# Changing the interface of a nanobody against a DUF4286 protein

The target is a DUF4286 family protein from Bacteroidota, or possibly one domain of it: MYIYNVTINIDETIHQEWLVWIENHIREMLATGRFLSARLIQVLVEEETGGVTYSIQYTADSRKSF

The starting binder is a nanobody (VHH) of 122 residues: QVQLVESGGGSVQAGGSLRLSCAASGSTVSNLIVGWYRQAPGKQRELVAAIFDNGRTHYADFVKGRFTISRDNAKNTVYLQMNSLKPEDTAVYYCKAYDHDALDLGGRGDYWGQGTQVTVSS

Here is the predicted structure of the unmutated complex.
């Protein structure tokens, strides 16, 4: 079992538009067949630039090349 | 890693125009979400405009049609055309990129440029 991650701090003013965008992006990533599942996780930290921090995680049963 | 280099800042009189450039390397700009932000002395950084990979754009309310964000895929560059500039537009302008395909074991996918100064005199 492998987990692939990207961490993003998203600005509050585009936060809702980004949530719509990331839902579709995750759906497209899963449709590739490369990953078993995905999670969108809010990371509870205060960043000096503000915004909301998310971790996007994908699980796979094999190691992937990028 | 994505790297971003801003240019095009400078001094201009009120009512003038400037075009800022954010040249990207290390990734294809058409796969990125890119935003322009600004920070005036003593103020919080704020979003000015953003362009999504599908071309959808977002503008802050204070822009009121004066600025246009655009992308030139051939030059791997995002622009901010700023017209009808006002003294309150004086700030350091930063570009930020979001690369959601930068998958690794815990890495960041968002990147800042170093900023470019815009000064609008009355």
């Amino acid at each position: 079992m492998y987990i692939y991650n990207v961490t993003i701090n998203i600005d509050e003013t585009i936060h809702q538009e980004w949530l719509v965008w990331i839902e579709n992006h995750i759906r497209e990533m899963l449709a590739t067949g490369r990953f078993l599942s995905a999670r969108l996780i809010q990371v509870l930290v205060e960043e000096e630039t503000g915004g909301v921090t998310y971790s996007i995680q994908y699980t796979a049963d094999s190691r992937k090349s990028f | 890693q994505v790297q971003l280099v801003e240019s095009g800042g400078g001094s201009v009189q009120a009512g003038g125009s400037l075009r800022l450039s954010c040249a990207a390397s290390g990734s294809t700009v058409s796969n990125l979400i890119v935003g322009w932000y600004r920070q005036a002395p003593g103020k919080q950084r704020e979003l000015v405009a953003a362009i999504f990979d599908n071309g959808r754009t977002h503008y802050a309310d204070f822009v009121k049609g004066r600025f246009t964000i655009s992308r030139d895929n051939a030059k791997n560059t995002v622009y901010l055309q700023m017209n009808s500039l006002k003294p309150e537009d004086t700030a350091v302008y930063y570009c930020k990129a979001y690369d959601h395909d930068a998958l690794d074991l815990g890495g960041r996918g968002d990147y800042w440029g170093q900023g470019t100064q815009v000064t609008v005199s009355s």

Residues are numbered sequentially along each chain, without an antibody numbering scheme. All structures and outcomes here are computed predictions, and none comes from an experiment.

The site includes a target strand running from Tyr4 to Ile10 and a helix carrying Glu17, Trp18, Trp21, Ile22 and His25. The binder's CDR3 loop pairs with the strand and reaches the helix, which CDR1 and CDR2 also meet. Each variant makes one change to the parent, the best design so far.

## Asp104 to Gly

In CDR3, Asp104 forms a main-chain hydrogen bond with target Asn5. Glycine here is predicted to be neutral, and the parent is kept. Gly104 only grazes target Tyr4 and Asn5, while binder Leu103 gains contact with target Phe35. The aspartate side chain seems dispensable.

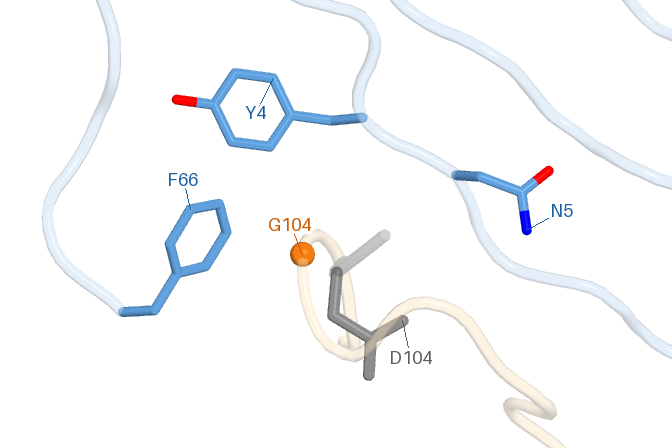
Asp104 to Gly near target Tyr4, Asn5 and Phe66, with the old residue gray, the new one orange and the target blue. Dashes in these pictures mark polar contacts in a single prediction; only those that persist from model to model count as bonds in the text.

## Asp101 to Ser

Asp101, also in CDR3, hydrogen bonds to target His25. With serine, the modelled interaction gets much weaker. Ser101 loses that bond and merely brushes target Met29, suggesting that engaging the histidine takes the reach or charge of a carboxylate.

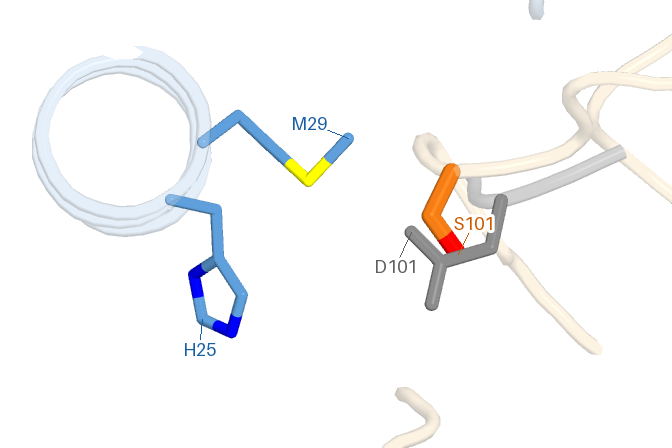
Asp101 to Ser, with target His25 and Met29.

## Lys96 to Ser

Lys96, at the base of CDR3, hydrogen bonds to the backbone of target Asn9. Serine is predicted to be strongly deleterious. It is probably too short to make this bond, but the variant cannot be placed reliably, so its contacts are unknown.

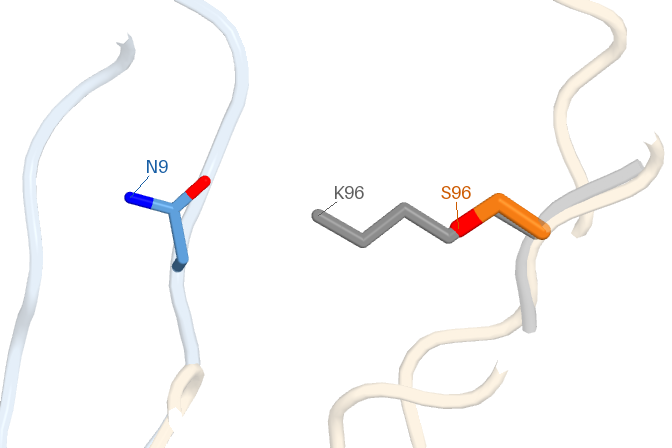
Lys96 to Ser beside target Asn9, with the variant laid onto the parent's pose.

## Ile33 to Val

Ile33 in CDR1 rests against target Trp21. The valine variant is less likely to bind, by the model. Val33 still meets the same ring, so the contacts offer no clear explanation, although a side chain one carbon smaller may fit less snugly.

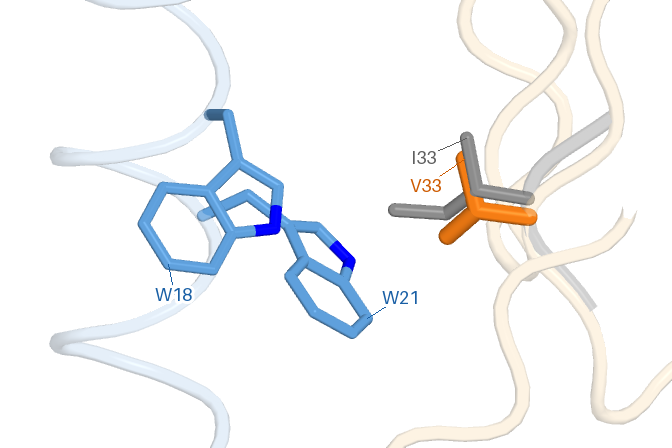
Ile33 to Val, with target Trp18 and Trp21.

## Phe52 to Ser

Phe52 in CDR2 lies against Glu17 and Trp21 of the target helix. Serine makes the modelled interaction far weaker. The binder adopts a different pose, with Ser52 against target Arg34, which suggests that the aromatic ring helps seat CDR2 on the helix.

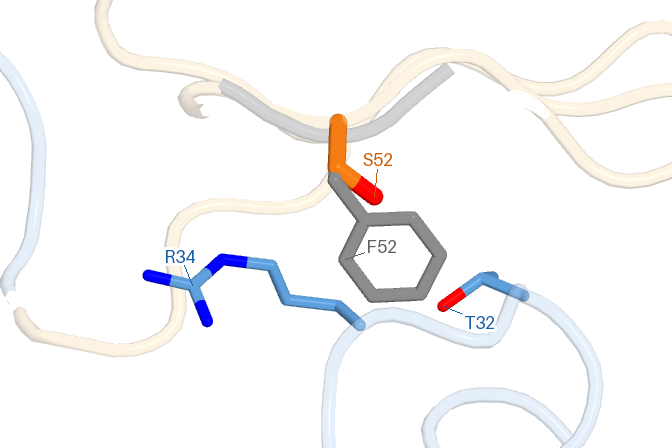
Phe52 to Ser near target Thr32 and Arg34, with the parent laid onto the new pose.

## Arg108 to His

Arg108 in CDR3 lies along target Thr7 and forms a salt bridge with target Glu47. Histidine is predicted to be deleterious. Shorter and mostly uncharged, it keeps the threonine contact but loses the salt bridge, the likely source of the penalty.

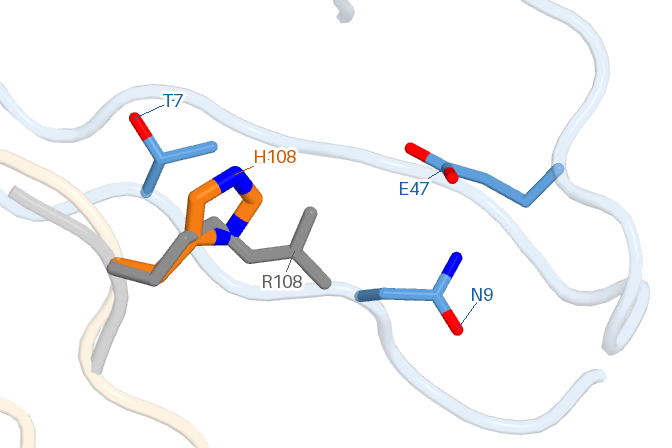
Arg108 to His, with target Thr7, Asn9 and Glu47.

## Gly109 to Arg

Gly109 in CDR3 pairs its backbone with that of target Thr7. With arginine, the modelled interaction gets weaker. The pairing survives and new contacts appear, including one from Arg109 to target Val6. However, binder Leu103 loses that valine and binder His100 loses target Ile8, so the added bulk may displace neighbours from the strand.

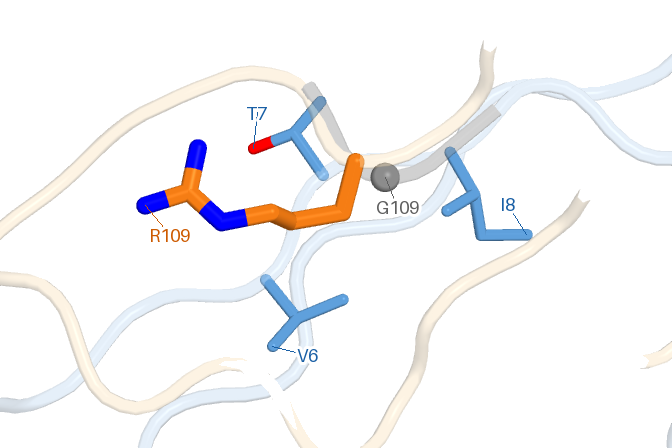
Gly109 to Arg, with target Val6, Thr7 and Ile8.

## Asp110 to Leu

Asp110 in CDR3 touches target Ile8 and hydrogen bonds to the backbone of target Asn9. By the model, the leucine variant is much less likely to bind. No dependable pose emerges. A leucine side chain cannot hydrogen bond, so the change plausibly removes an anchor to the strand.

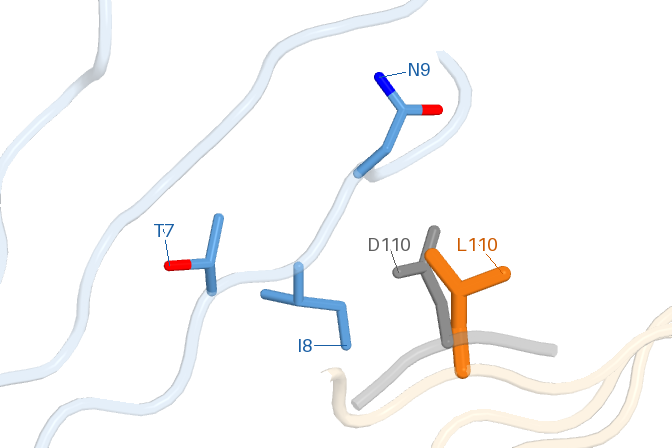
Asp110 to Leu, with target Thr7, Ile8 and Asn9.

## Leu103 to Glu

Leu103 in CDR3 sits among target Tyr4, Val6, Tyr58 and Phe66. Glutamate is predicted to be strongly deleterious. It makes only glancing contact with target Tyr4 and Phe66, probably because this hydrophobic patch cannot repay the cost of stripping water from a charge.

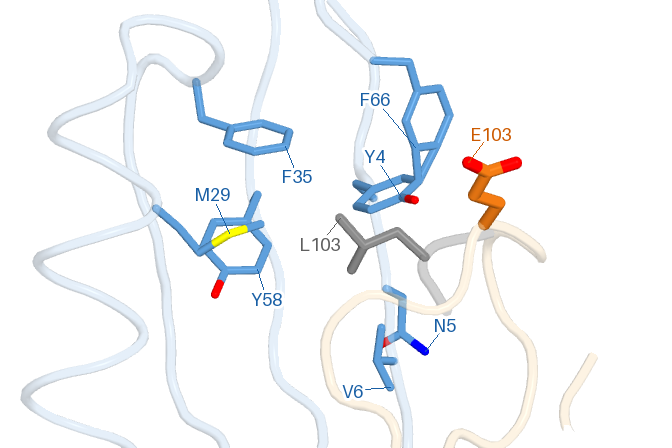
Leu103 to Glu, with target residues including Tyr4, Val6, Tyr58 and Phe66.

## Gly107 to Pro

Gly107 in CDR3 shares a main-chain hydrogen bond with target Thr7. Proline weakens the modelled interaction. Pro107 keeps the pairing and adds a bond to the same threonine, so the contacts do not explain the result. Its rigid ring may strain the loop.

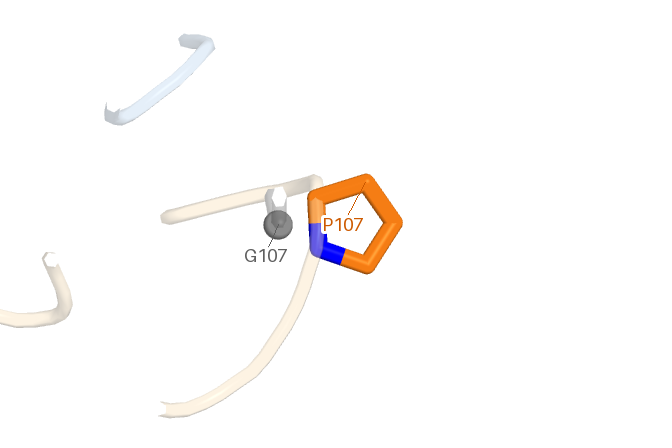
Gly107 to Pro, with no target residue near enough to draw.

## Gly106 to Asn

Gly106 in CDR3 only skims target Asn5 and Thr7. Asparagine is predicted to be neutral and is not carried forward. Asn106 scarcely reaches target Asn5, as expected of a peripheral position, and a new contact between binder Leu47 and target Ile14 brings no evident benefit.

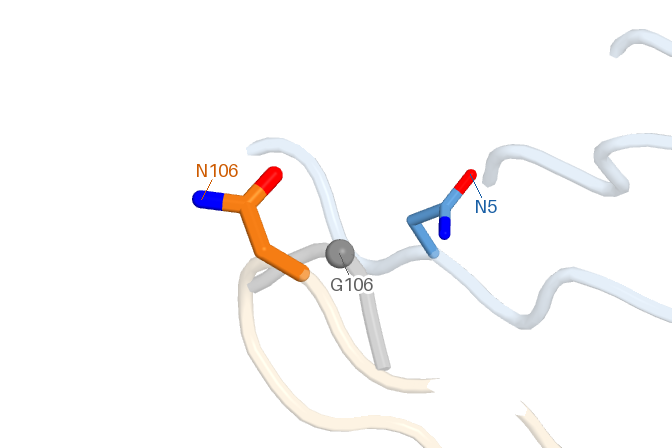
Gly106 to Asn, with target Asn5.

## Lys96 to Arg

Lys96, which bonds to the backbone of target Asn9, now changes to another positively charged residue. The variant is less likely to bind, by the model. Arg96 keeps that bond and adds one to the asparagine side chain, but binder Asp110 loses contact with target Ile8. The larger guanidinium group may disturb the local fit.

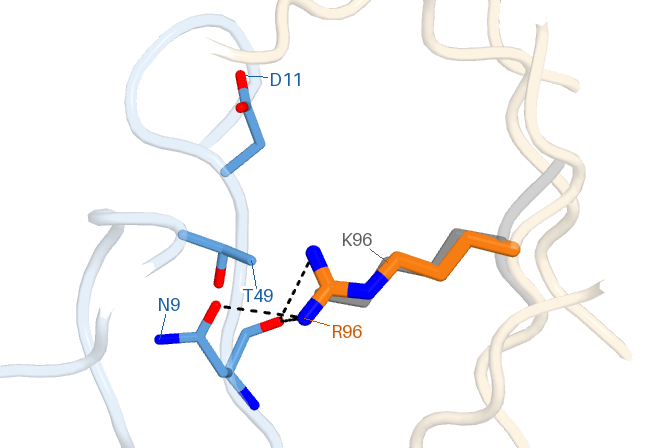
Lys96 to Arg, with target Asn9, Asp11 and Thr49.

## Asp53 to Thr

Asp53 in CDR2 leans on target Trp21 and hydrogen bonds to it. Threonine is predicted to be beneficial, and this variant becomes the parent. Thr53 preserves both interactions, while binder Arg56 gains packing against target Glu17 and binder His100 loses it against target His25. An uncharged hydroxyl and a methyl group may suit the indole better than a carboxylate does.

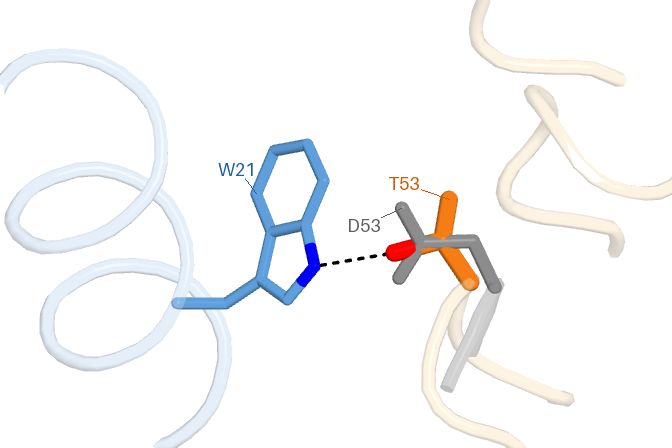
Asp53 to Thr, with target Trp21.

## Arg108 to Ile

In the Thr53 parent, Arg108 still contacts target Thr7 and Glu47. Changing it to isoleucine weakens the modelled interaction. Ile108 has no salt bridge and only brushes target Val6 and Thr7. As with histidine, the result points to a need for length and positive charge.

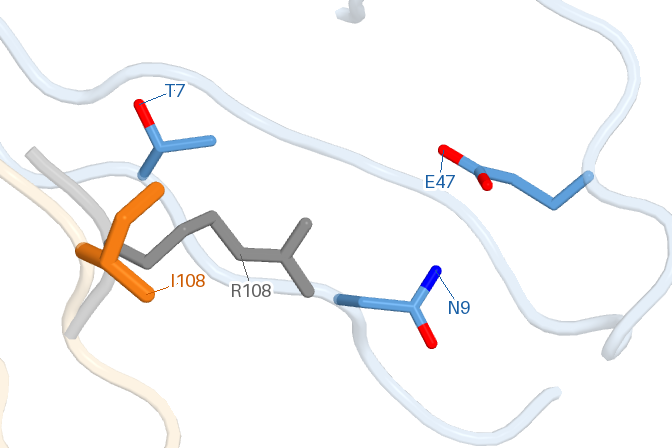
Arg108 to Ile, with target Thr7, Asn9 and Glu47.

## Phe52 to Trp

In this parent, Phe52 covers target Ile14, Glu17, Trp18 and Trp21. Tryptophan leaves the modelled interaction about the same, so phenylalanine stays. Trp52 keeps the helix contacts but not the isoleucine. Considered alongside serine, it suggests that either large aromatic ring will serve.

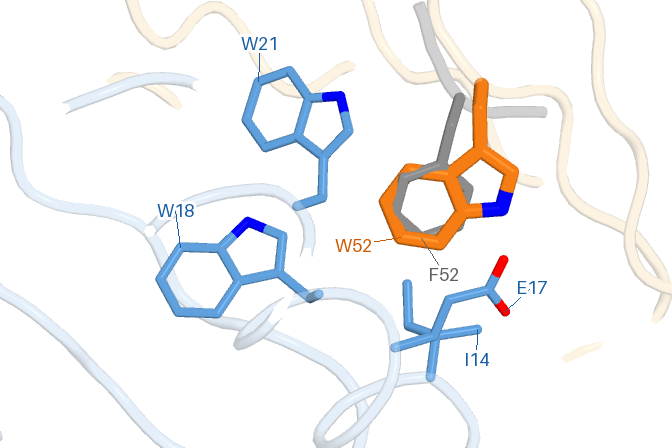
Phe52 to Trp, with target Ile14, Glu17, Trp18 and Trp21.

## Gly107 to Arg

Gly107, a backbone partner of target Thr7, changes to arginine. This is predicted to be neutral, and the parent stands. The pairing persists and the new side chain adds no contact. The position seems to accept bulk, which supports rigidity as the trouble with proline.

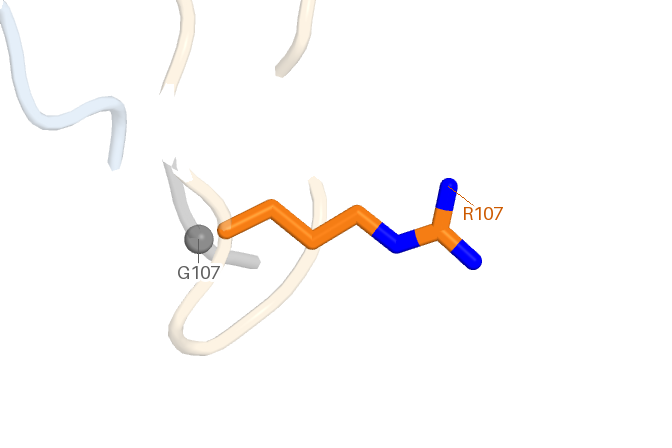
Gly107 to Arg, with no target residue close enough to show.

## Leu103 to Lys

Leu103 now touches target Tyr4, Asn5, Val6, Tyr58 and Phe66. Lysine is predicted to be deleterious. Lys103 contacts target Val6 and pairs its backbone with target Asn5, but leaves the aromatic residues, which binder Ala102 partly takes over. Binder Asp101 also loses its bond to target His25. The patch appears to disfavor either charge.

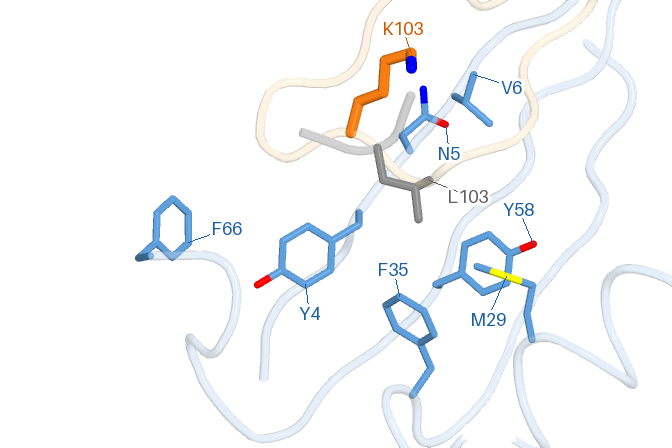
Leu103 to Lys, with target residues including Tyr4, Asn5, Val6, Tyr58 and Phe66.

## Tyr98 to Leu

Tyr98 in CDR3 lies against target Ile8 and Ile10. With leucine, the modelled interaction gets stronger, and the change is kept. Leu98 retains only the Ile8 contact, and binder Asp110 loses its own contact with that residue, but binder Lys96 gains a hydrogen bond to the side chain of target Asn9. The smaller residue may let the lysine settle more favorably.

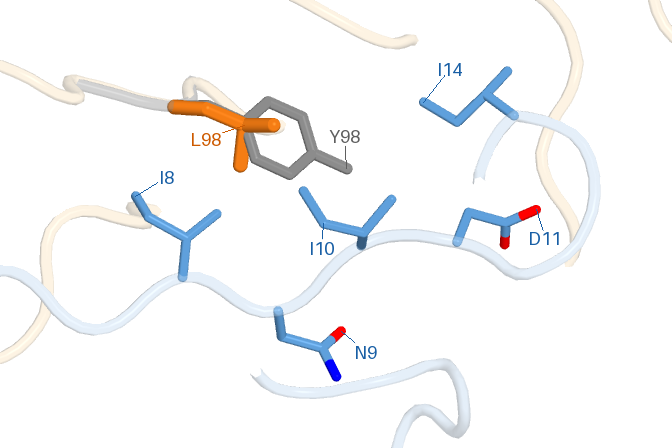
Tyr98 to Leu, with target Ile8, Asn9, Ile10, Asp11 and Ile14.

## Asp53 to Thr with Tyr98 to Leu

The best design overall carries these two changes. By the model, it is more likely to bind than the starting nanobody, and its interface is predicted with confidence.

Its sequence is: QVQLVESGGGSVQAGGSLRLSCAASGSTVSNLIVGWYRQAPGKQRELVAAIFTNGRTHYADFVKGRFTISRDNAKNTVYLQMNSLKPEDTAVYYCKALDHDALDLGGRGDYWGQGTQVTVSS

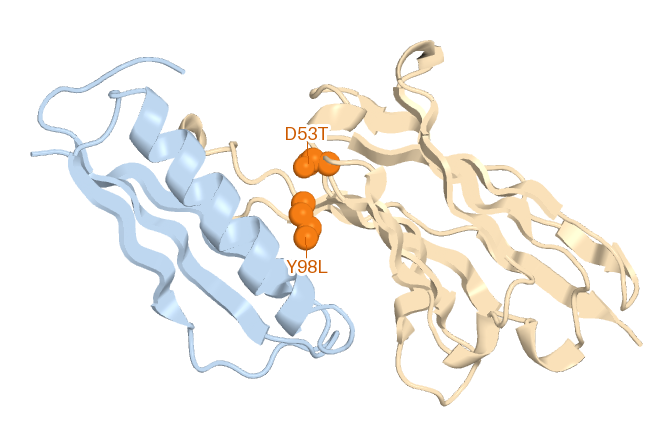
The final complex, with the target pale blue, the binder pale orange and the side chains of binder Thr53 and Leu98 as orange spheres.

## What this target wants from a binder

Along the target strand, the predictions favor a CDR3 that pairs with Thr7 through binder positions 107 and 109 and holds target Asn9 with Lys96 and Asp110. They also favor binder Leu103 in the hydrophobic patch, Asp101 against target His25 and Arg108 within reach of target Glu47. At binder position 98, leucine is preferred to tyrosine.

Around target Trp21, the predictions favor a binder with isoleucine at 33, a large aromatic residue at 52 and threonine over aspartate at 53. Binder His100 also contacts the helix broadly, though no variant tests it.

The changes to avoid, by the model, are charge at binder position 103, proline at 107, arginine at 96 or 109, and side chains that give up the polar links made by 96, 101, 108 and 110. Glycine at 104, asparagine at 106 and arginine at 107 are tolerated without predicted gain.